# Swaps in an antibody Fv against a Kaiserbacteria repressor

The target is a repressor from Candidatus Kaiserbacteria, possibly a single domain of it: MKDTKKNRKWIKRRLYALHEQKYVSVHDENYSLSEIGQRLIEENKLWSLSIPKPEKWDGQWHVVVFDIPKQKAHVRISFVRMLQNLGFVYYQRSVWIHRHPCEDEVREIALFHDILPFVSFIKAVHVDGSHILRKHFEDS

The starting Fv, with each chain numbered sequentially: VH: QVQLQESGPGLVKPSQTLSLTCTVSAYSITGVSEWNWIRQHPGKGLEWIGYIYHDGSTEYNPSLKSRVTISRDTSKNQFSLKLSSVTAADTAVYYCARQPIVSGALSWGQGTTLTVSS VL: DIQMTQSPSSLSASVGDRVTITCRASQNGIQVLAWYQQKPGKVPKPLIYSTSYLESGVPSRFSGSGSGTDFTLTISSLQPEDVATYFCHQLNFDSDTFGAGTKLELK

Predicted starting complex, target first:
């Protein structure tokens, strides 16, 4: 990156804006991530997750089942959105399915939301409606 | 292909309990599905009433919850709607519908008109 | 609850026109989004499931797209038999919601 006087001014304006939004803390002209800023970075990493497609399908459906308490309803929306971003298919309420191994990715998302105790993982050799599930994954 | 048929009285007096039955054929109501009741007021859109899940658990529209009961009779392959304390505002076409597993679209019954009138 | 705002509420178009109907959710959390066609005096007929998947027997001029809170039904070339009211339908964790409908007429 080219280090010019104009670039340094732009960077300082961005840091001031981030401080005003409470994403960074300042101490003696040094900037560090606030707790809010650290959480934003973690969340962005989760949105960048992807599930690898193996060369050969292992013949198993990877099922995520959850029963998140109503007191935590505010995180259910984010959790499901992240499952959708990973390519999960809705099977029935609170049951989502992926064709490929995904437990590590889902566990990381559930830990971020503090809901891991309410999430279960199942591997299944057969599920009803597998023809429709295959269609969802073959088109991607 | 699943087939659903509503049946009920057609006319109900205010303050009475509306009772409708959906008879299901070509698919068991104990198969994995949500079994829905939906209504459509004259010249208006669709309003979800509630469902009974294949395990017997229910969910209801919060605006109707205090007046709604959905139940089933697995031996007759039927599920039913009861709506208590009806008023003229409950006049509508009532549909039963199946929400399949795996994100399918609803399969709709024929609809039955119910009128609330003195 | 998630409210679905459907627009326009009505529209007129000519045969061959590209028609776009939208549904917007009041918040994220939609698990399933579907589209239905209802002709006068008839039951709703499914068109699209899971946002973009065509139901069997539905003409390929129909398509669906969208994610998050914004969803679109498109008719690429309007035909006379497409005169109907169109509804979106969403599933969330606790309940279902329908859009108010879009009445489509020929010019």

All structures and outcomes here are computed predictions, and none has been confirmed by experiment.

## Glutamate in place of VH Tyr51

Does an acid suit this CDR-H2 position? The swap is computed to be unfavorable. Tyrosine hydrogen-bonds to target Arg93 and lies against it, while the glutamate candidate cannot be placed reliably. A complementary charge may be no substitute for the ring.

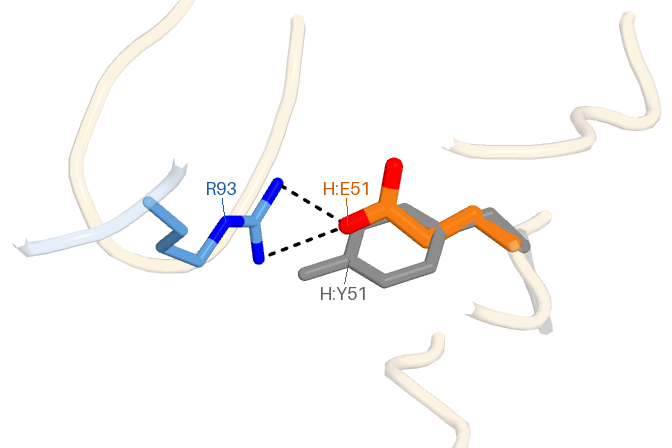
Glutamate (orange) in place of VH Tyr51 (gray), with target Arg93 (blue). In every panel, a dashed line is a polar contact in that particular model; the text follows the consensus of the predictions, so the two can differ.

## Tyrosine in place of VL Ile30

What does an aromatic ring do here in CDR-L1? It is computed to be unfavorable. The isoleucine backbone hydrogen-bonds to target Gln84. With tyrosine the modelled complex is uncertain, so the cause stays open.

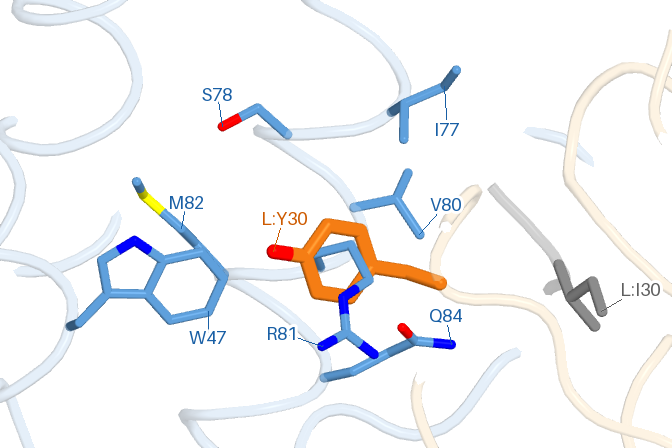
Tyrosine in place of VL Ile30, overlaid on the baseline pose near target Val80, Arg81 and Gln84.

## Valine in place of VL Gly29

How does adding a side chain next door fare? The computed effect is unfavorable. Glycine only grazes target Ile77, and the valine candidate has no dependable placement. The loop may need glycine's small size or flexibility.

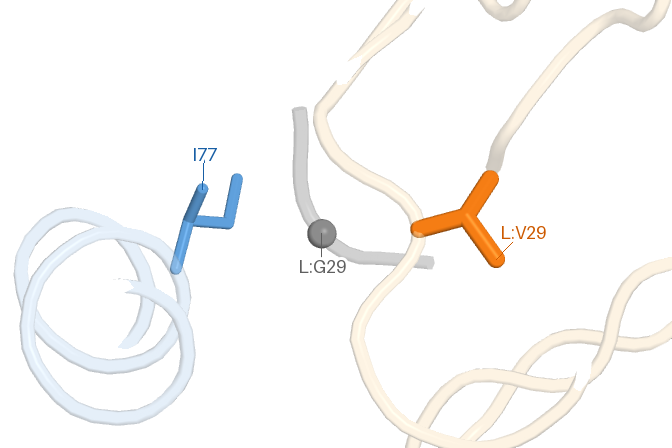
Valine in place of VL Gly29, overlaid on the baseline pose beside target Ile77.

## Isoleucine in place of VH Gln99

What if this CDR-H3 residue turns nonpolar? The candidate is computed to be favorable and becomes the baseline. Neither residue touches the target consistently. Elsewhere, VL Asn28 goes from resting against target Arg81 to hydrogen-bonding with it, the VL Ile30 backbone switches its bond from target Gln84 to Arg81, and VL Gln31 leaves target Tyr90. The benefit appears indirect.

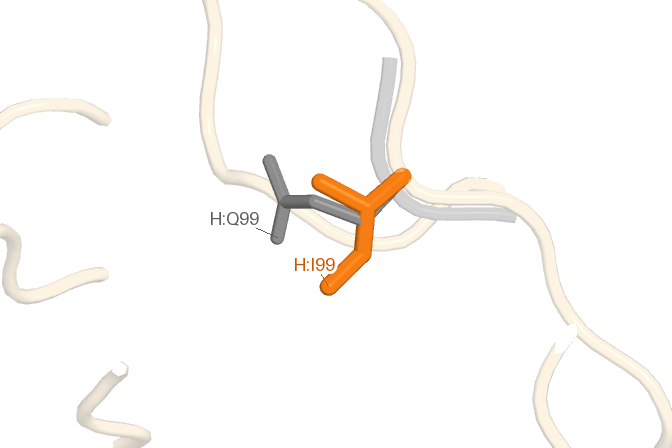
Isoleucine in place of VH Gln99, with no target residue near enough to draw.

## Glycine in place of VH Val102

What follows from removing this CDR-H3 side chain? Its removal is computed to be unfavorable. Valine nestles against target Tyr91, Ile132 and Leu133. Glycine keeps the backbone-to-backbone hydrogen bond with Tyr91 and adds a backbone bond to target His136, but that apparently cannot repay the lost nonpolar contact.

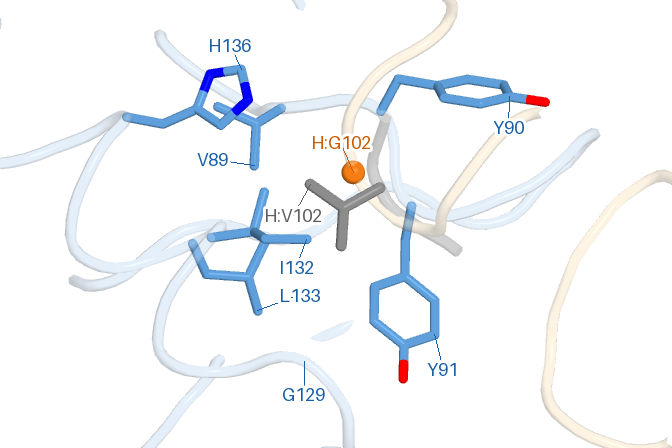
Glycine in place of VH Val102, with target Tyr91, Ile132, Leu133 and His136.

## Tryptophan in place of VH Val102

And a much larger side chain? Tryptophan is computed to be about neutral, so valine stays. The backbone bond to target Tyr91 persists, and the ring meets target Gly129 and Ile132 while giving up valine's packing with Tyr91 and Leu133. The trade seems even.

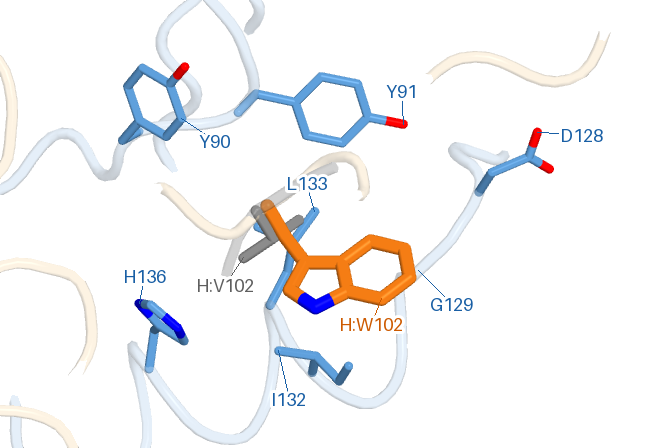
Tryptophan in place of VH Val102, with target Tyr91, Gly129, Ile132 and Leu133.

## Glycine in place of VL Leu91

Does glycine suit this CDR-L3 position? The swap is computed to be unfavorable. In the baseline, leucine leans on target Arg93, and without it the complex cannot be modelled with confidence. Leucine may support both the arginine and its own loop.

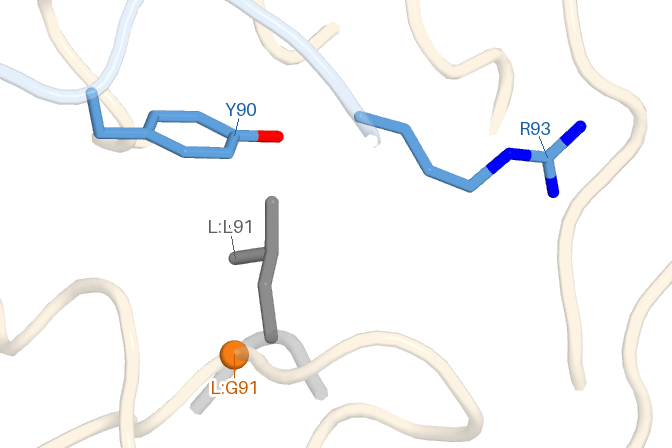
Glycine in place of VL Leu91, with target Tyr90 and Arg93.

## Glutamine in place of VL Ser95

What does a longer polar residue bring to CDR-L3? The computed effect is roughly neutral, and the baseline stands. Serine's backbone hydrogen-bonds to target Arg93, whereas glutamine only brushes it, suggesting that this bond matters little.

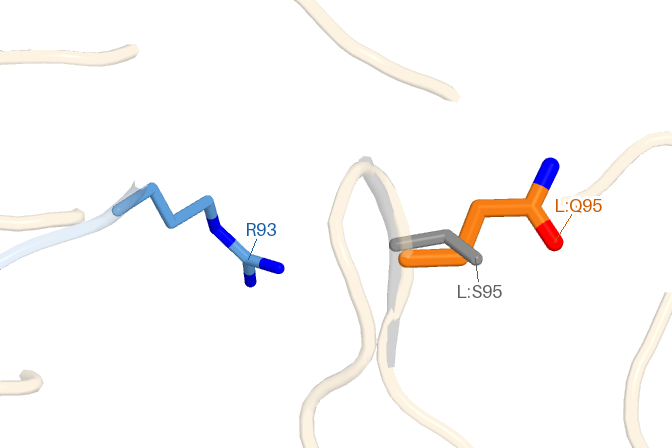
Glutamine in place of VL Ser95, with target Arg93.

## Serine in place of VH Ile101

How does a small polar residue fare here in CDR-H3? It is computed to be about neutral and is not kept. Isoleucine touches target Tyr91 and Asp128, serine only Tyr91. VL Gln31 and Leu91 gain contact with target Tyr90, and the VL Phe93 backbone bonds to target Arg93, but the CDR-L1 bonds to target Arg81 disappear. These changes may cancel.

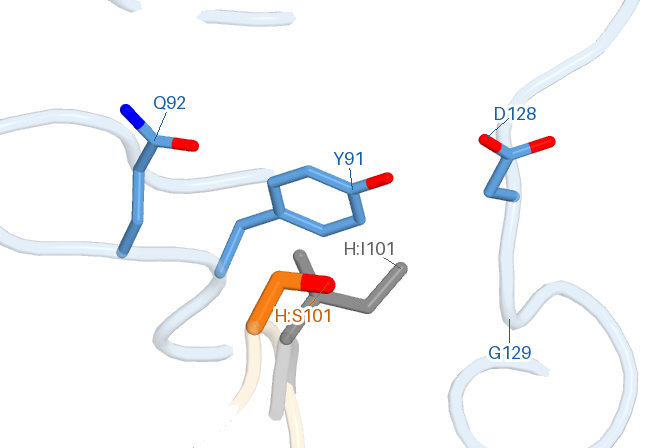
Serine in place of VH Ile101, with target Tyr91 and Asp128.

## Proline in place of VH Ile101

What about proline at the same position? This candidate is computed to be favorable and is the new baseline. Like serine, proline keeps target Tyr91 and loses Asp128. VL Gln31 regains target Tyr90, VL Tyr49 reaches target Ile132, and this time the bonds to target Arg81 survive. Proline's rigid ring may hold the loop in a helpful shape.

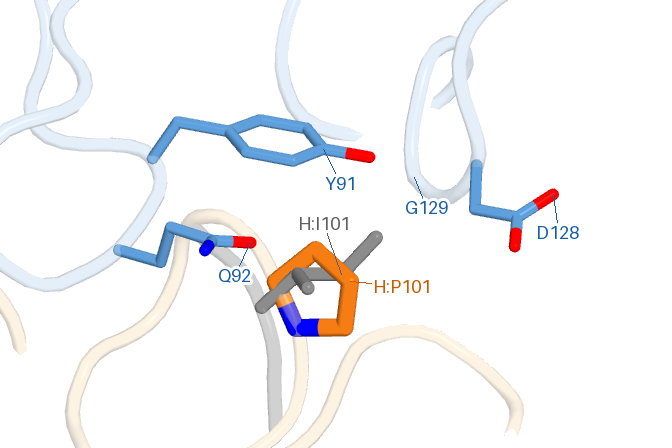
Proline in place of VH Ile101, with target Tyr91 and Asp128.

## Asparagine in place of VL Val32

Does an amide suit this CDR-L1 site? Asparagine is computed to be unfavorable. Both residues sit against target Tyr90, and VL Gln31 even gains a hydrogen bond to the backbone of target Ser94. The contacts do not explain the result, though the Tyr90 ring may prefer a nonpolar neighbor.

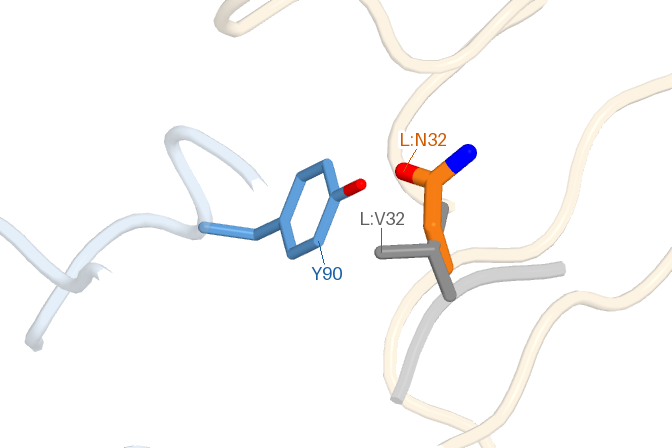
Asparagine in place of VL Val32, with target Tyr90.

## Threonine in place of VL Gln31

What happens with a shorter, branched polar residue? The computed outcome is unfavorable. Glutamine lies against target Tyr90 and Trp96 and hydrogen-bonds to Trp96. Threonine still touches both rings but exchanges that bond for a backbone bond to target Gln84, seemingly a poor return.

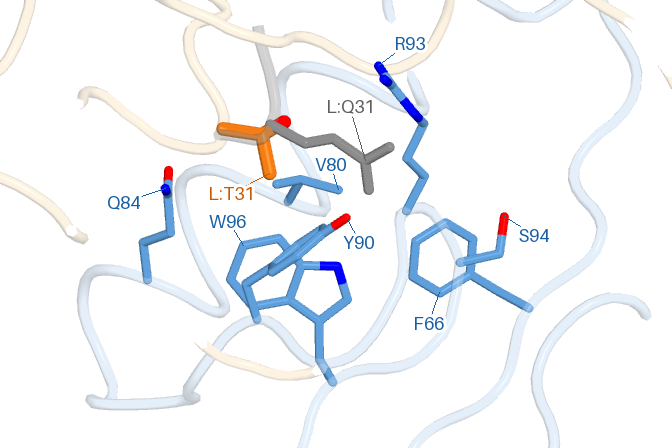
Threonine in place of VL Gln31, with target Gln84, Tyr90 and Trp96.

## Leucine in place of VH Val102

Does one more carbon matter here? Leucine is computed to be about neutral, so valine remains. Both make the backbone bond to target Tyr91 and contact Tyr91, Gly129, Ile132 and Leu133. VH Glu34 settles against target Arg93, while VL Tyr49 trades target Ile132 for a hydrogen bond to His136. Valine seems large enough already.

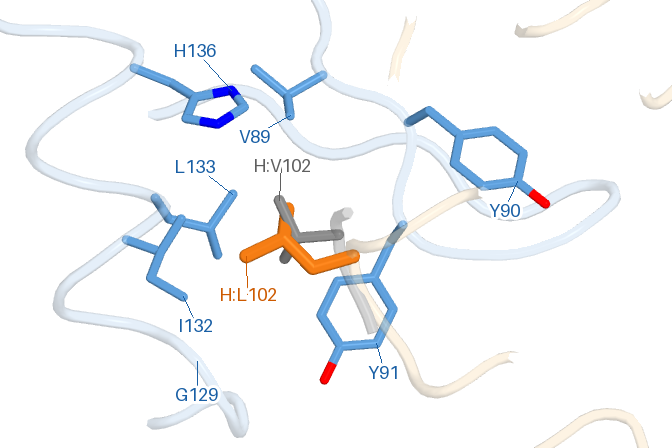
Leucine in place of VH Val102, with target Tyr91, Gly129, Ile132 and Leu133.

## Leucine in place of VL Gln31

What if a hydrocarbon replaces this amide? The swap is computed to be strongly favorable and joins the baseline. Leucine stays against target Trp96, gives up the hydrogen bond to it, and touches target Arg93 instead of Tyr90. VL Phe93 also gains contact with Arg93, while VL Tyr53 loses a hydrogen bond to target His136. Since threonine and leucine both lose the Trp96 bond, a good nonpolar fit probably outweighs it.

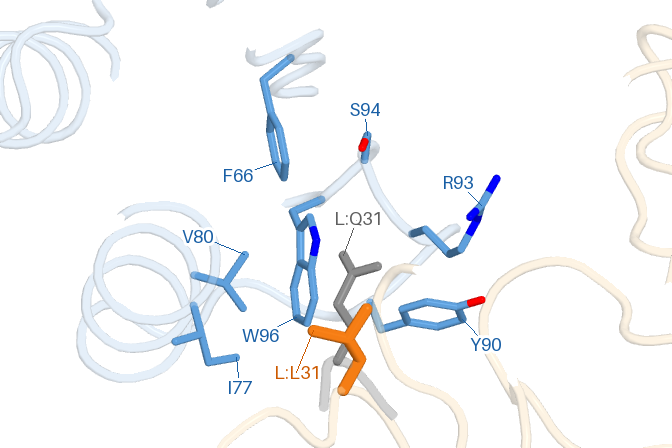
Leucine in place of VL Gln31, with target Tyr90, Arg93 and Trp96.

## VH Ile99, VH Pro101 and VL Leu31 together

The best design carries these three swaps and is computed to be far more favorable than the start: VH: QVQLQESGPGLVKPSQTLSLTCTVSAYSITGVSEWNWIRQHPGKGLEWIGYIYHDGSTEYNPSLKSRVTISRDTSKNQFSLKLSSVTAADTAVYYCARIPPVSGALSWGQGTTLTVSS VL: DIQMTQSPSSLSASVGDRVTITCRASQNGILVLAWYQQKPGKVPKPLIYSTSYLESGVPSRFSGSGSGTDFTLTISSLQPEDVATYFCHQLNFDSDTFGAGTKLELK

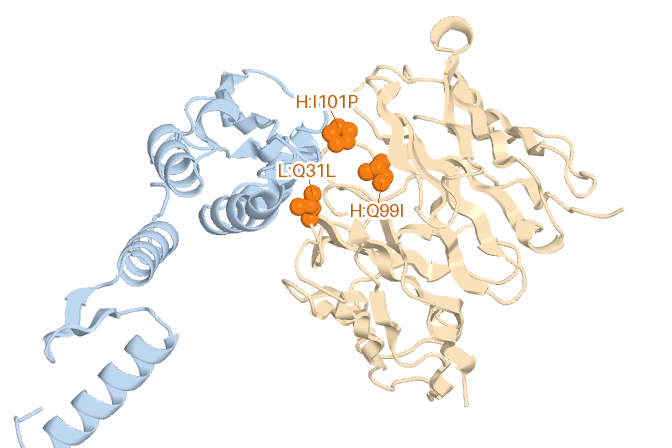
The whole final complex, with the target pale blue, the binder pale orange and the swapped side chains as orange spheres.

The predictions favor nonpolar side chains against the target stretch from Tyr90 to Trp96: leucine at VL 31, valine at VL 32 and leucine at VL 91. Target Arg93 is central, meeting both leucines, VL Phe93 and VH Tyr51, and forming a salt bridge with VH Glu34. VL Phe93 also covers target Phe66, Arg76, Ile77 and Val80, and VL Asp94 pairs with Arg76, though no swap tests that ring or either acid.

In CDR-H3, the predictions favor isoleucine at VH 99 and proline at VH 101, probably for loop shape. VH 102 bonds through its backbone to target Tyr91 and needs a hydrophobic side chain reaching target Ile132, with no gain from exceeding valine's size.

The swaps to avoid are glycine at VH 102 or VL 91, glutamate at VH 51, valine at VL 29, tyrosine at VL 30, threonine at VL 31 and asparagine at VL 32. On this surface, a new hydrogen bond alone does not ensure a more favorable prediction.